The chemical problem at this site on the bacterial DUF262 domain-containing protein was a mixed surface: a strand with backbone groups available for hydrogen bonding, hydrophobic side chains alongside it, acidic residues at one end and a polar N-terminal loop nearby. None of these binders was made or tested, so all structures and binding effects were computed predictions.

Target sequence: MDASTTVKGIFYGNKIRVPNYQRAYSWDTPSANFNGKTHTDVFLEDLENHINSGISTPYYFGHFLFAEKDDGIFDVIDGQQRLTTIVIFLSALFSKIKSNRKLTDDEEGFFENMIHRGVNYAFSTVDYDDQFFKDYVINQSSRSKAKLDTDSSKRIADAFDYFTKKLLKRKMIISIKYCKRL

Starting minibinder: MTRIERKIVKVADYFRREGLDVFYEYDKKKKAANFILKKDGRVYSRIYLYEENGRLFYDIPLH

The predicted pose of the binder on its target:
């Protein structure tokens, strides 16, 4: 059992959004012309190192600050880059798992809490990226990339593609460990 | 009850229905509460809830 509040417990029945006064998604992703570490690569390496270390406790993503906007609707005030990346990673992870088997009841609940139940989305980014985020990351429309109109939307797409590519190379047992460690 | 006091009750009720042992200390002067959530005698999570400028804030460690 997790020693701290899990993502599952915070998001159940609630909507989290990045308020428009926050900076847009800015994490970088490896490219053919970049030979240094990127935010998304470090994120994945740290998570993998935790999983491979044999430590049984959940991976710790740090503290997040939320402000209640309305009952059940929360603005992320601090940690929005990390949170957006977690949602991007989870969407890619659930796609990997779903392509190989049905989700368990626990996994389905986790998906619904973090991603969506029908048309009810658990997470929204800044208004000008949000439709692209839903189309490309959540619903995974292959034609959405032709509609990139901001640098942050490109970074969102690059992060999702990177995680999808990395997860394709992983065995299902490792993918299940990712799901359990979140 | 004040807004934060009502929310404290709601937060405690939610996590108790999820099967956690919920403990909290409320500081009325600061309008802030520290929650400790336990499962099977072990700390499951901590939440710092506070009210500032009429708005509720949740500082949460995430796993």

Binder strand 4 paired with the target's backbone between F61 and E68, strand 3 met the N-terminal loop, and helix 1 added peripheral contacts. Every edit below was to the binder, and each candidate was built on and compared with the reference, the best design at that point.

## Candidate 1: F57Y/I60P/P61N/L62M

On this prediction, F57Y/I60P/P61N/L62M would make binding weaker. Binder I60 had paired with the backbone of target F64, a link that disappeared with proline, which has no amide hydrogen. Binder M62 lost leucine's packing against target V7 and F64 and its backbone bonds to target F61 and G62, and the pose shifted. Disrupted strand pairing was a likely cause, though no edit was isolated.

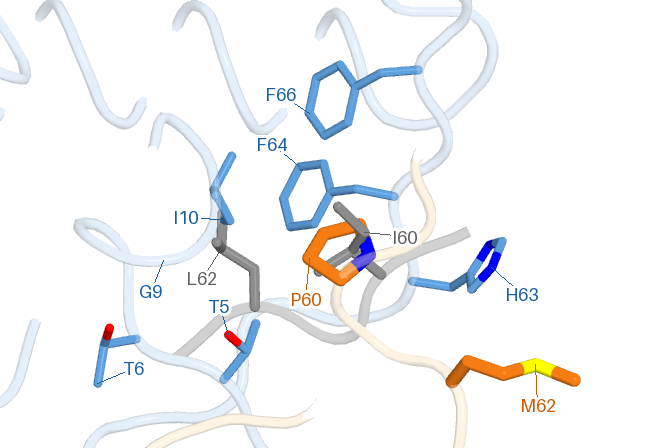
I60P and L62M near target I10, F64 and F66, with old side chains gray, new ones orange and target residues blue. Dashes in these pictures mark polar contacts in a single prediction; only those that persist from model to model count as bonds in the text.

## Candidate 2: Y58K/D59Y

The predicted outcome of Y58K/D59Y for target engagement was a large loss. Binder Y58 had paired with target F66, rested against F74 and hydrogen-bonded to E68, while binder D59 bonded to target H63. The variant could not be placed reliably, so blaming either edit would be guesswork.

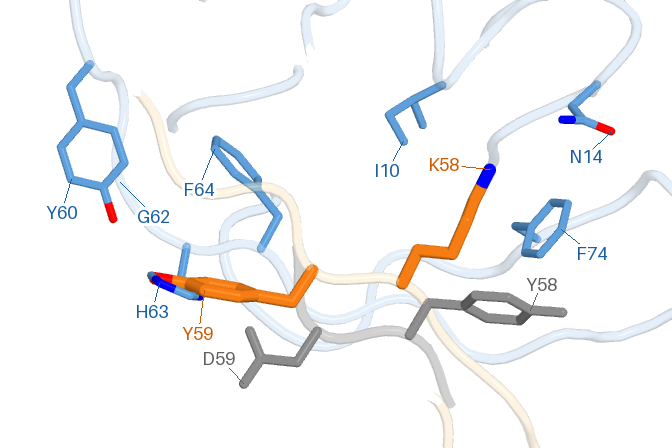
Y58K/D59Y laid onto the earlier pose, near target H63, F64 and F74.

## Candidate 3: Y50M/L56A/D59P/H63F

As modelled, Y50M/L56A/D59P/H63F rendered the binder far less potent at binding than the reference. The original residues had contacted target L65, E68, H63 and the N-terminal loop, respectively. No dependable pose emerged. A mid-strand proline may have distorted the pairing, but the other edits could also have contributed.

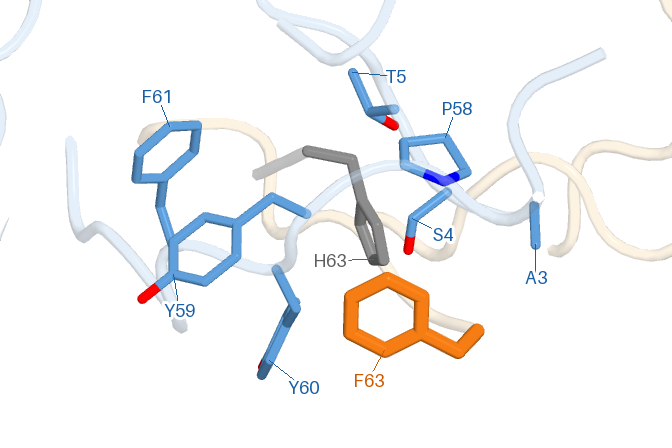
H63F superimposed on the earlier pose, near target S4, T5 and Y60.

## Candidate 4: I60D

Under I60D, predicted affinity went down sharply. Binder I60 had nestled against target I10 and F66, and with aspartate the complex had no trustworthy arrangement. Burying a carboxylate among nonpolar groups strips away its water without compensation, which probably explained the loss.

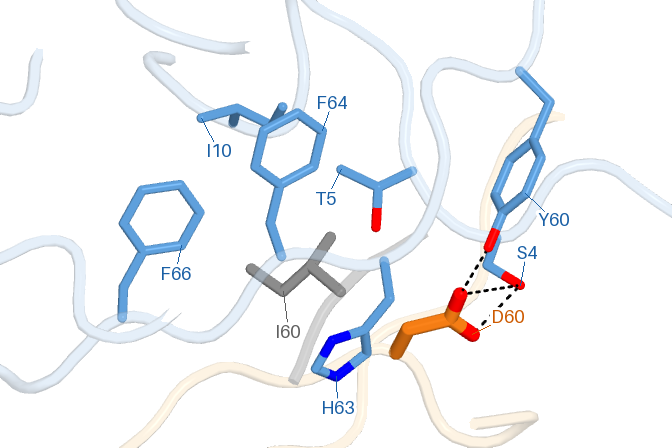
I60D with target I10, F64 and F66.

## Candidate 5: Y44F/I60V

By this prediction, Y44F/I60V would leave binding about the same, so the starting design remained the reference. Binder V60 kept the backbone bond to target F64 and packing against F66, but lost target I10. Binder F44 traded tyrosine's contacts along target A3 to T6 for packing against D2. A smaller branched hydrophobe apparently sufficed at position 60.

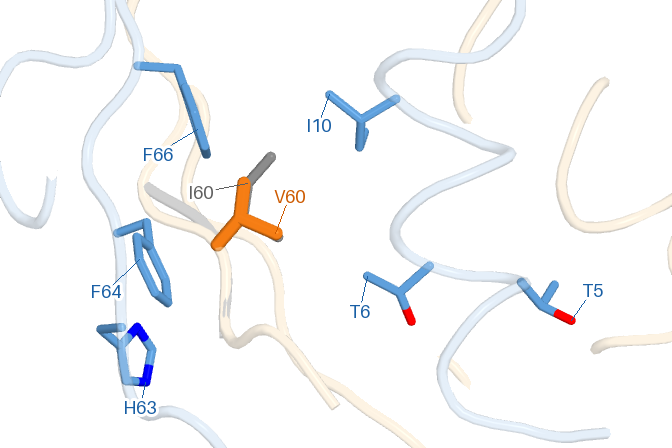
I60V beside target I10, F64 and F66.

## Candidate 6: Y44F/R46K/Y50Q/D59S

The computed result of Y44F/R46K/Y50Q/D59S for engagement was a loss. Binder F44 only grazed target T5, K46 and Q50 made no lasting contact, and S59 lacked the hydrogen bond to target H63. Target L65 lost packing from binder positions 50 and 57, and target I10 from binder I60. Poorer hydrophobic coverage may have outweighed the contacts gained elsewhere.

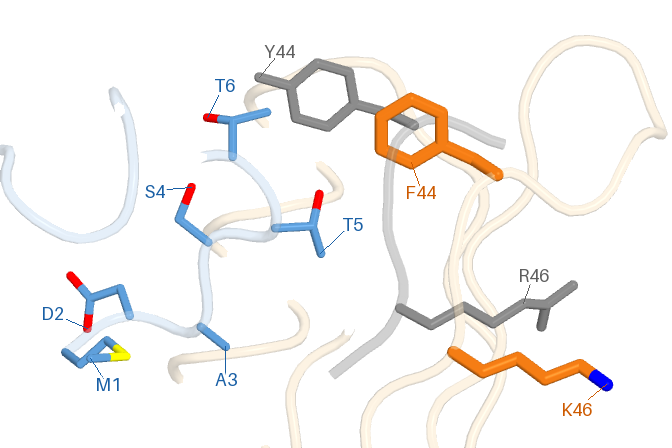
Y44F and R46K alongside target M1 through T6.

## Candidate 7: P61Q

In the model, P61Q made the binder more potent at binding, and it became the reference. Binder P61 had touched target Y60 and H63, whereas glutamine kept only H63. Binder D59 gained packing against target H63 and L65, and binder R3 a salt bridge to target E68, although binder Y50 and R55 lost some packing. Removing proline may have let the strand settle better.

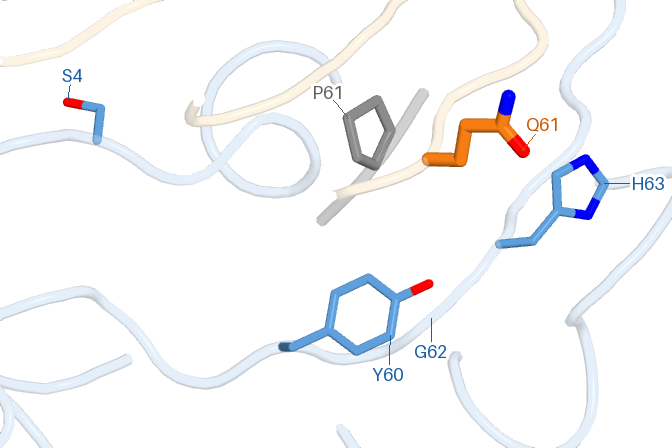
P61Q near target Y60, G62 and H63.

## Candidate 8: F57Y

With F57Y, expected affinity held roughly steady, and the edit was not kept. Both rings lay against target L65 and A67, while binder R55 picked up packing against target A67 and E68. The added hydroxyl seemed tolerated but offered no evident benefit.

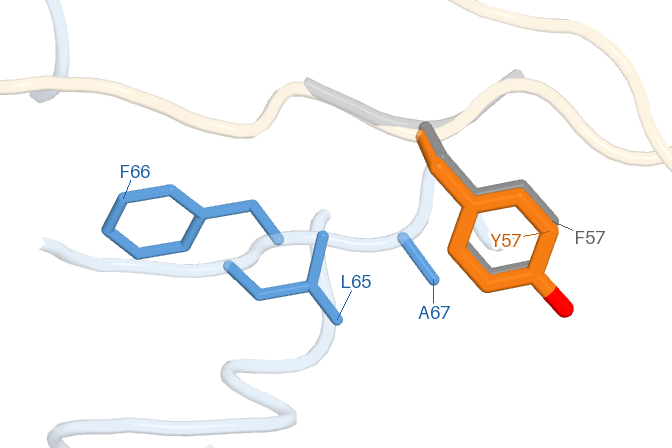
F57Y with target L65, F66 and A67.

## Candidate 9: R3H/K7S/R55K/D59N

On this calculation, R3H/K7S/R55K/D59N would make binding much weaker. Binder R3, K7 and R55 had formed salt bridges with the target's acidic cluster of E68, D71 and D75, while binder D59 contacted target H63 and L65. Reduced positive charge on helix 1 was a plausible cause, but there was no reliable pose to check it against.

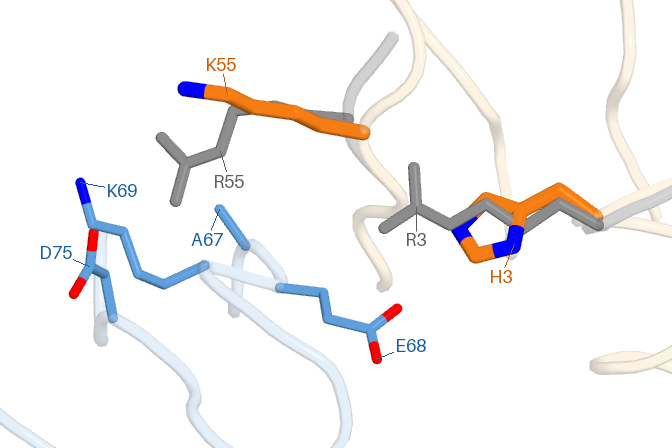
R55K and R3H overlaid on the earlier pose, near target E68 and D75.

## Candidate 10: Y44R

The predicted effect of Y44R on engagement was essentially no change, and the reference stood. In that reference, binder Y44 leaned on target A3 and P58, whereas arginine merely brushed target D2, S4 and P58. The tyrosine's packing therefore seemed dispensable.

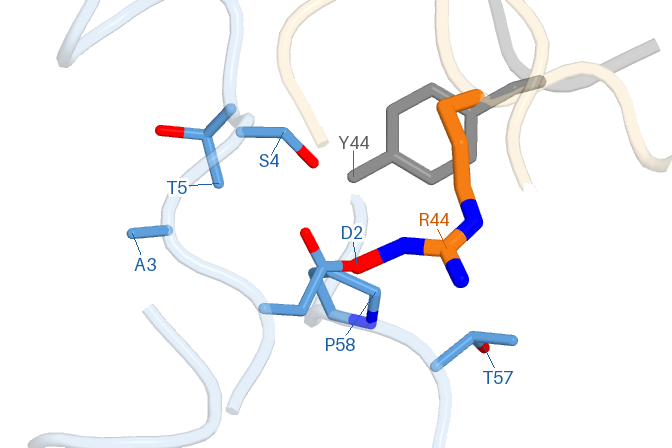
Y44R near target D2, S4 and P58.

## Candidate 11: F57A

F57A was predicted to leave the binder far less potent at binding than the reference. The ring had covered target L65 and A67, which alanine's methyl group scarcely reached. Binder Y14 and L56 lost packing too, suggesting that the ring both covered a hydrophobic patch and steadied the wider interface.

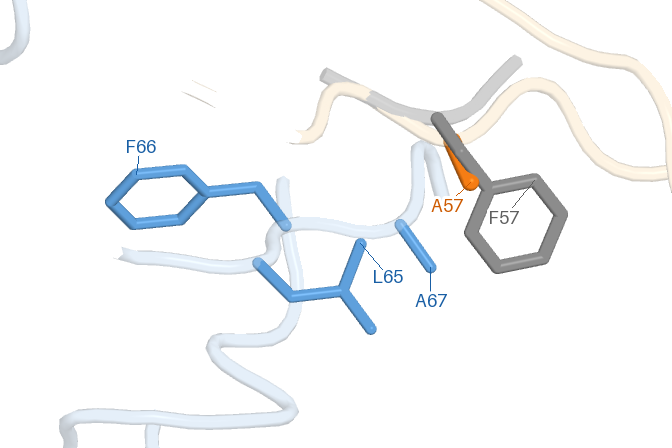
F57A facing target L65, F66 and A67.

## Candidate 12: Y44F

Under Y44F, computed affinity stayed about level, and the edit was dropped. The ring's contacts moved from target A3 and P58 to S4 and T5. As with arginine, this suggested an adaptable position that did not need the tyrosine hydroxyl.

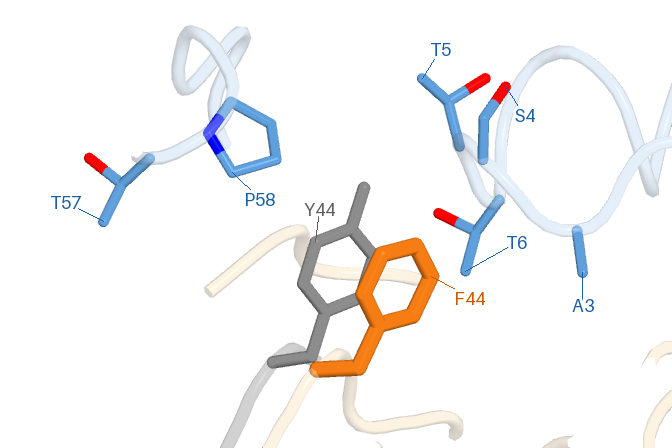
Y44F with target A3, S4, T5 and P58.

## Candidate 13: V11A/F15Q

On this prediction, V11A/F15Q would make binding stronger, and both edits joined P61Q in the reference. Binder F15 had only skimmed the target, but glutamine hydrogen-bonded to the backbone of target A3. Binder A11 lightly touched target D2 and A3, where valine had made no stable contact.

Binder Y14 moved from target G9 and Y12 to S4, and binder S45 and I47 gained packing against target T5. A less bulky, more polar helix face may have accommodated the loop better, though neither edit was tried alone.

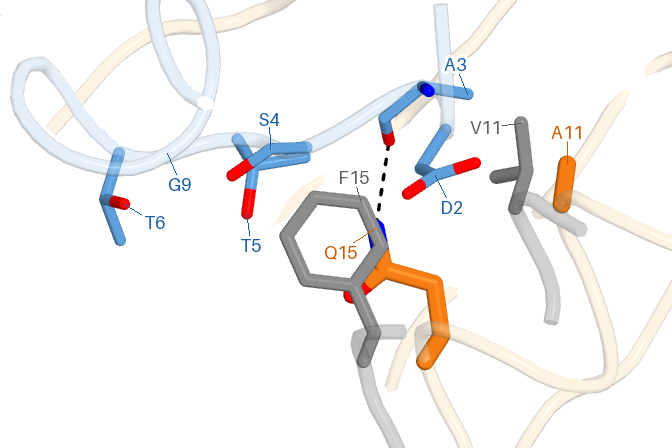
V11A/F15Q near target D2, A3, S4 and T5.

## Candidate 14: Y44W/R46F/L56I/D59L

The modelled outcome of Y44W/R46F/L56I/D59L for engagement was an improvement, and all four were carried forward. Binder W44 replaced glancing contacts with packing against target P58 and a hydrogen bond, involving backbone, to target Y60. Binder F46 just reached target T5, and binder I56 kept its backbone bond to target E68 without leucine's packing.

Binder L59 exchanged a hydrogen bond to target H63 for packing against H63 and L65, and binder Y50 returned to target L65. Better nonpolar coverage was a reasonable explanation, with credit belonging to the set.

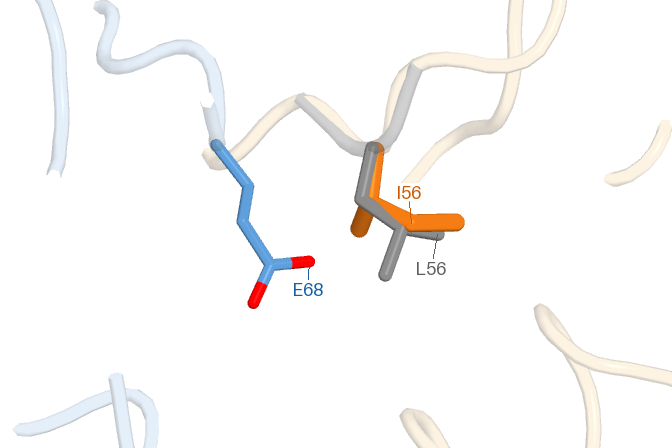
L56I beside target E68.

## Candidate 15: R55I/F57H

R55I/F57H left the binder about equally potent in predicted binding, so neither edit was retained. Binder I55 gave up arginine's salt bridge to target D75 and hydrogen bond to the E68 backbone, settling against target A67. Binder H57 kept target A67 but lost L65, and binder R3 lost its salt bridge. New contacts, including a hydrogen bond from binder Y58 to target E68, may have compensated.

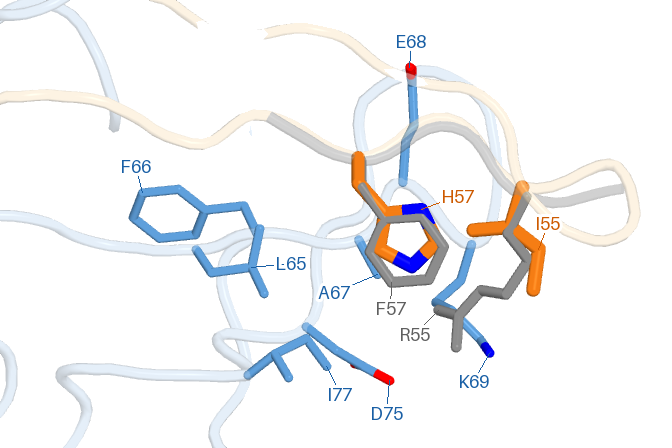
R55I/F57H with target L65, A67, E68 and D75.

## Candidate 16: Q15R/F46Y

Under Q15R/F46Y, predicted affinity fell steeply. Binder R15 still bonded to the backbone of target A3 and added packing there, while binder Y46 lost a faint contact with target T5. Binder Y14, I47 and H63 lost interactions with target S4 or T5, although binder K7 gained a salt bridge to target D71. The loop may have fitted less well, but these changes did not explain so large a loss.

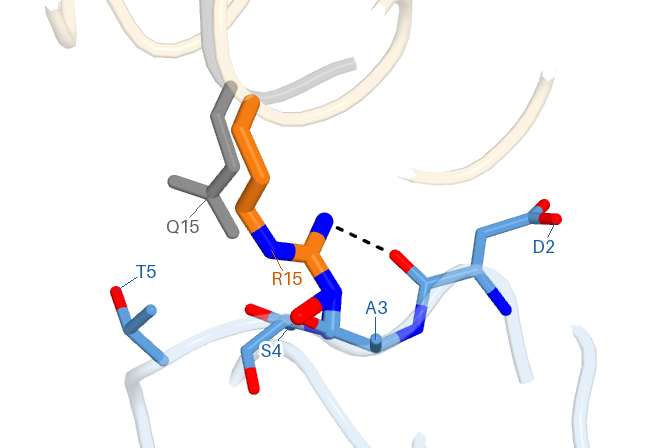
Q15R near target D2, A3, S4 and T5.

## The resulting design

Candidate 14 was the best overall, carrying V11A/F15Q/Y44W/R46F/L56I/D59L/P61Q, and its predicted binding was far better than the starting design's.

Final sequence: MTRIERKIVKAADYQRREGLDVFYEYDKKKKAANFILKKDGRVWSFIYLYEENGRIFYLIQLH

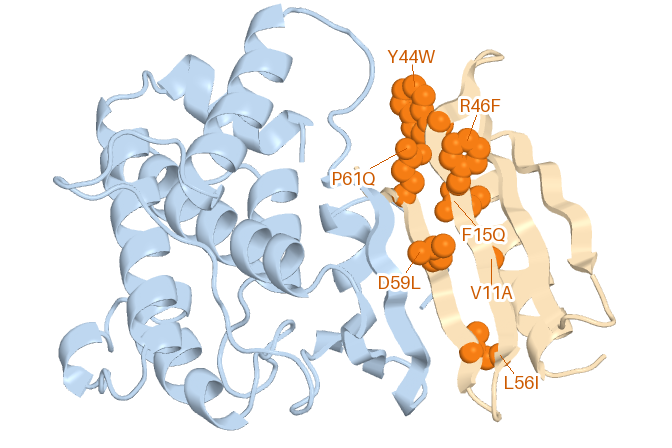
The final complex, with the target pale blue, the binder pale orange and side chains that differ from the start as orange spheres.

The predictions favored an interface built on binder strand 4, with positions 56, 58, 60 and 62 pairing with the target's backbone. Position 60 suited a branched hydrophobe, isoleucine or valine, against target F66. Position 57 suited a ring near target L65 and A67: phenylalanine, tyrosine or, alongside R55I, histidine. Binder Y58, L62 and H63 also packed extensively, though they were replaced only in losing combinations. Glutamine was preferred to proline at 61, and leucine at 59 belonged to an improving set.

Around that strand, the predictions favored binder A11 and Q15 together facing the target's N-terminal loop. Basic residues on helix 1 near target E68 appeared useful, whereas the binder R55 salt bridge was replaceable in one combination and position 44 accepted varied side chains. They argued against a carboxylate at 60, a very small side chain at 57 and the Q15R/F46Y pair, and, on the weaker evidence of combined edits, against putting proline at 59 or 60 or removing the positive charges at 3 and 7 together.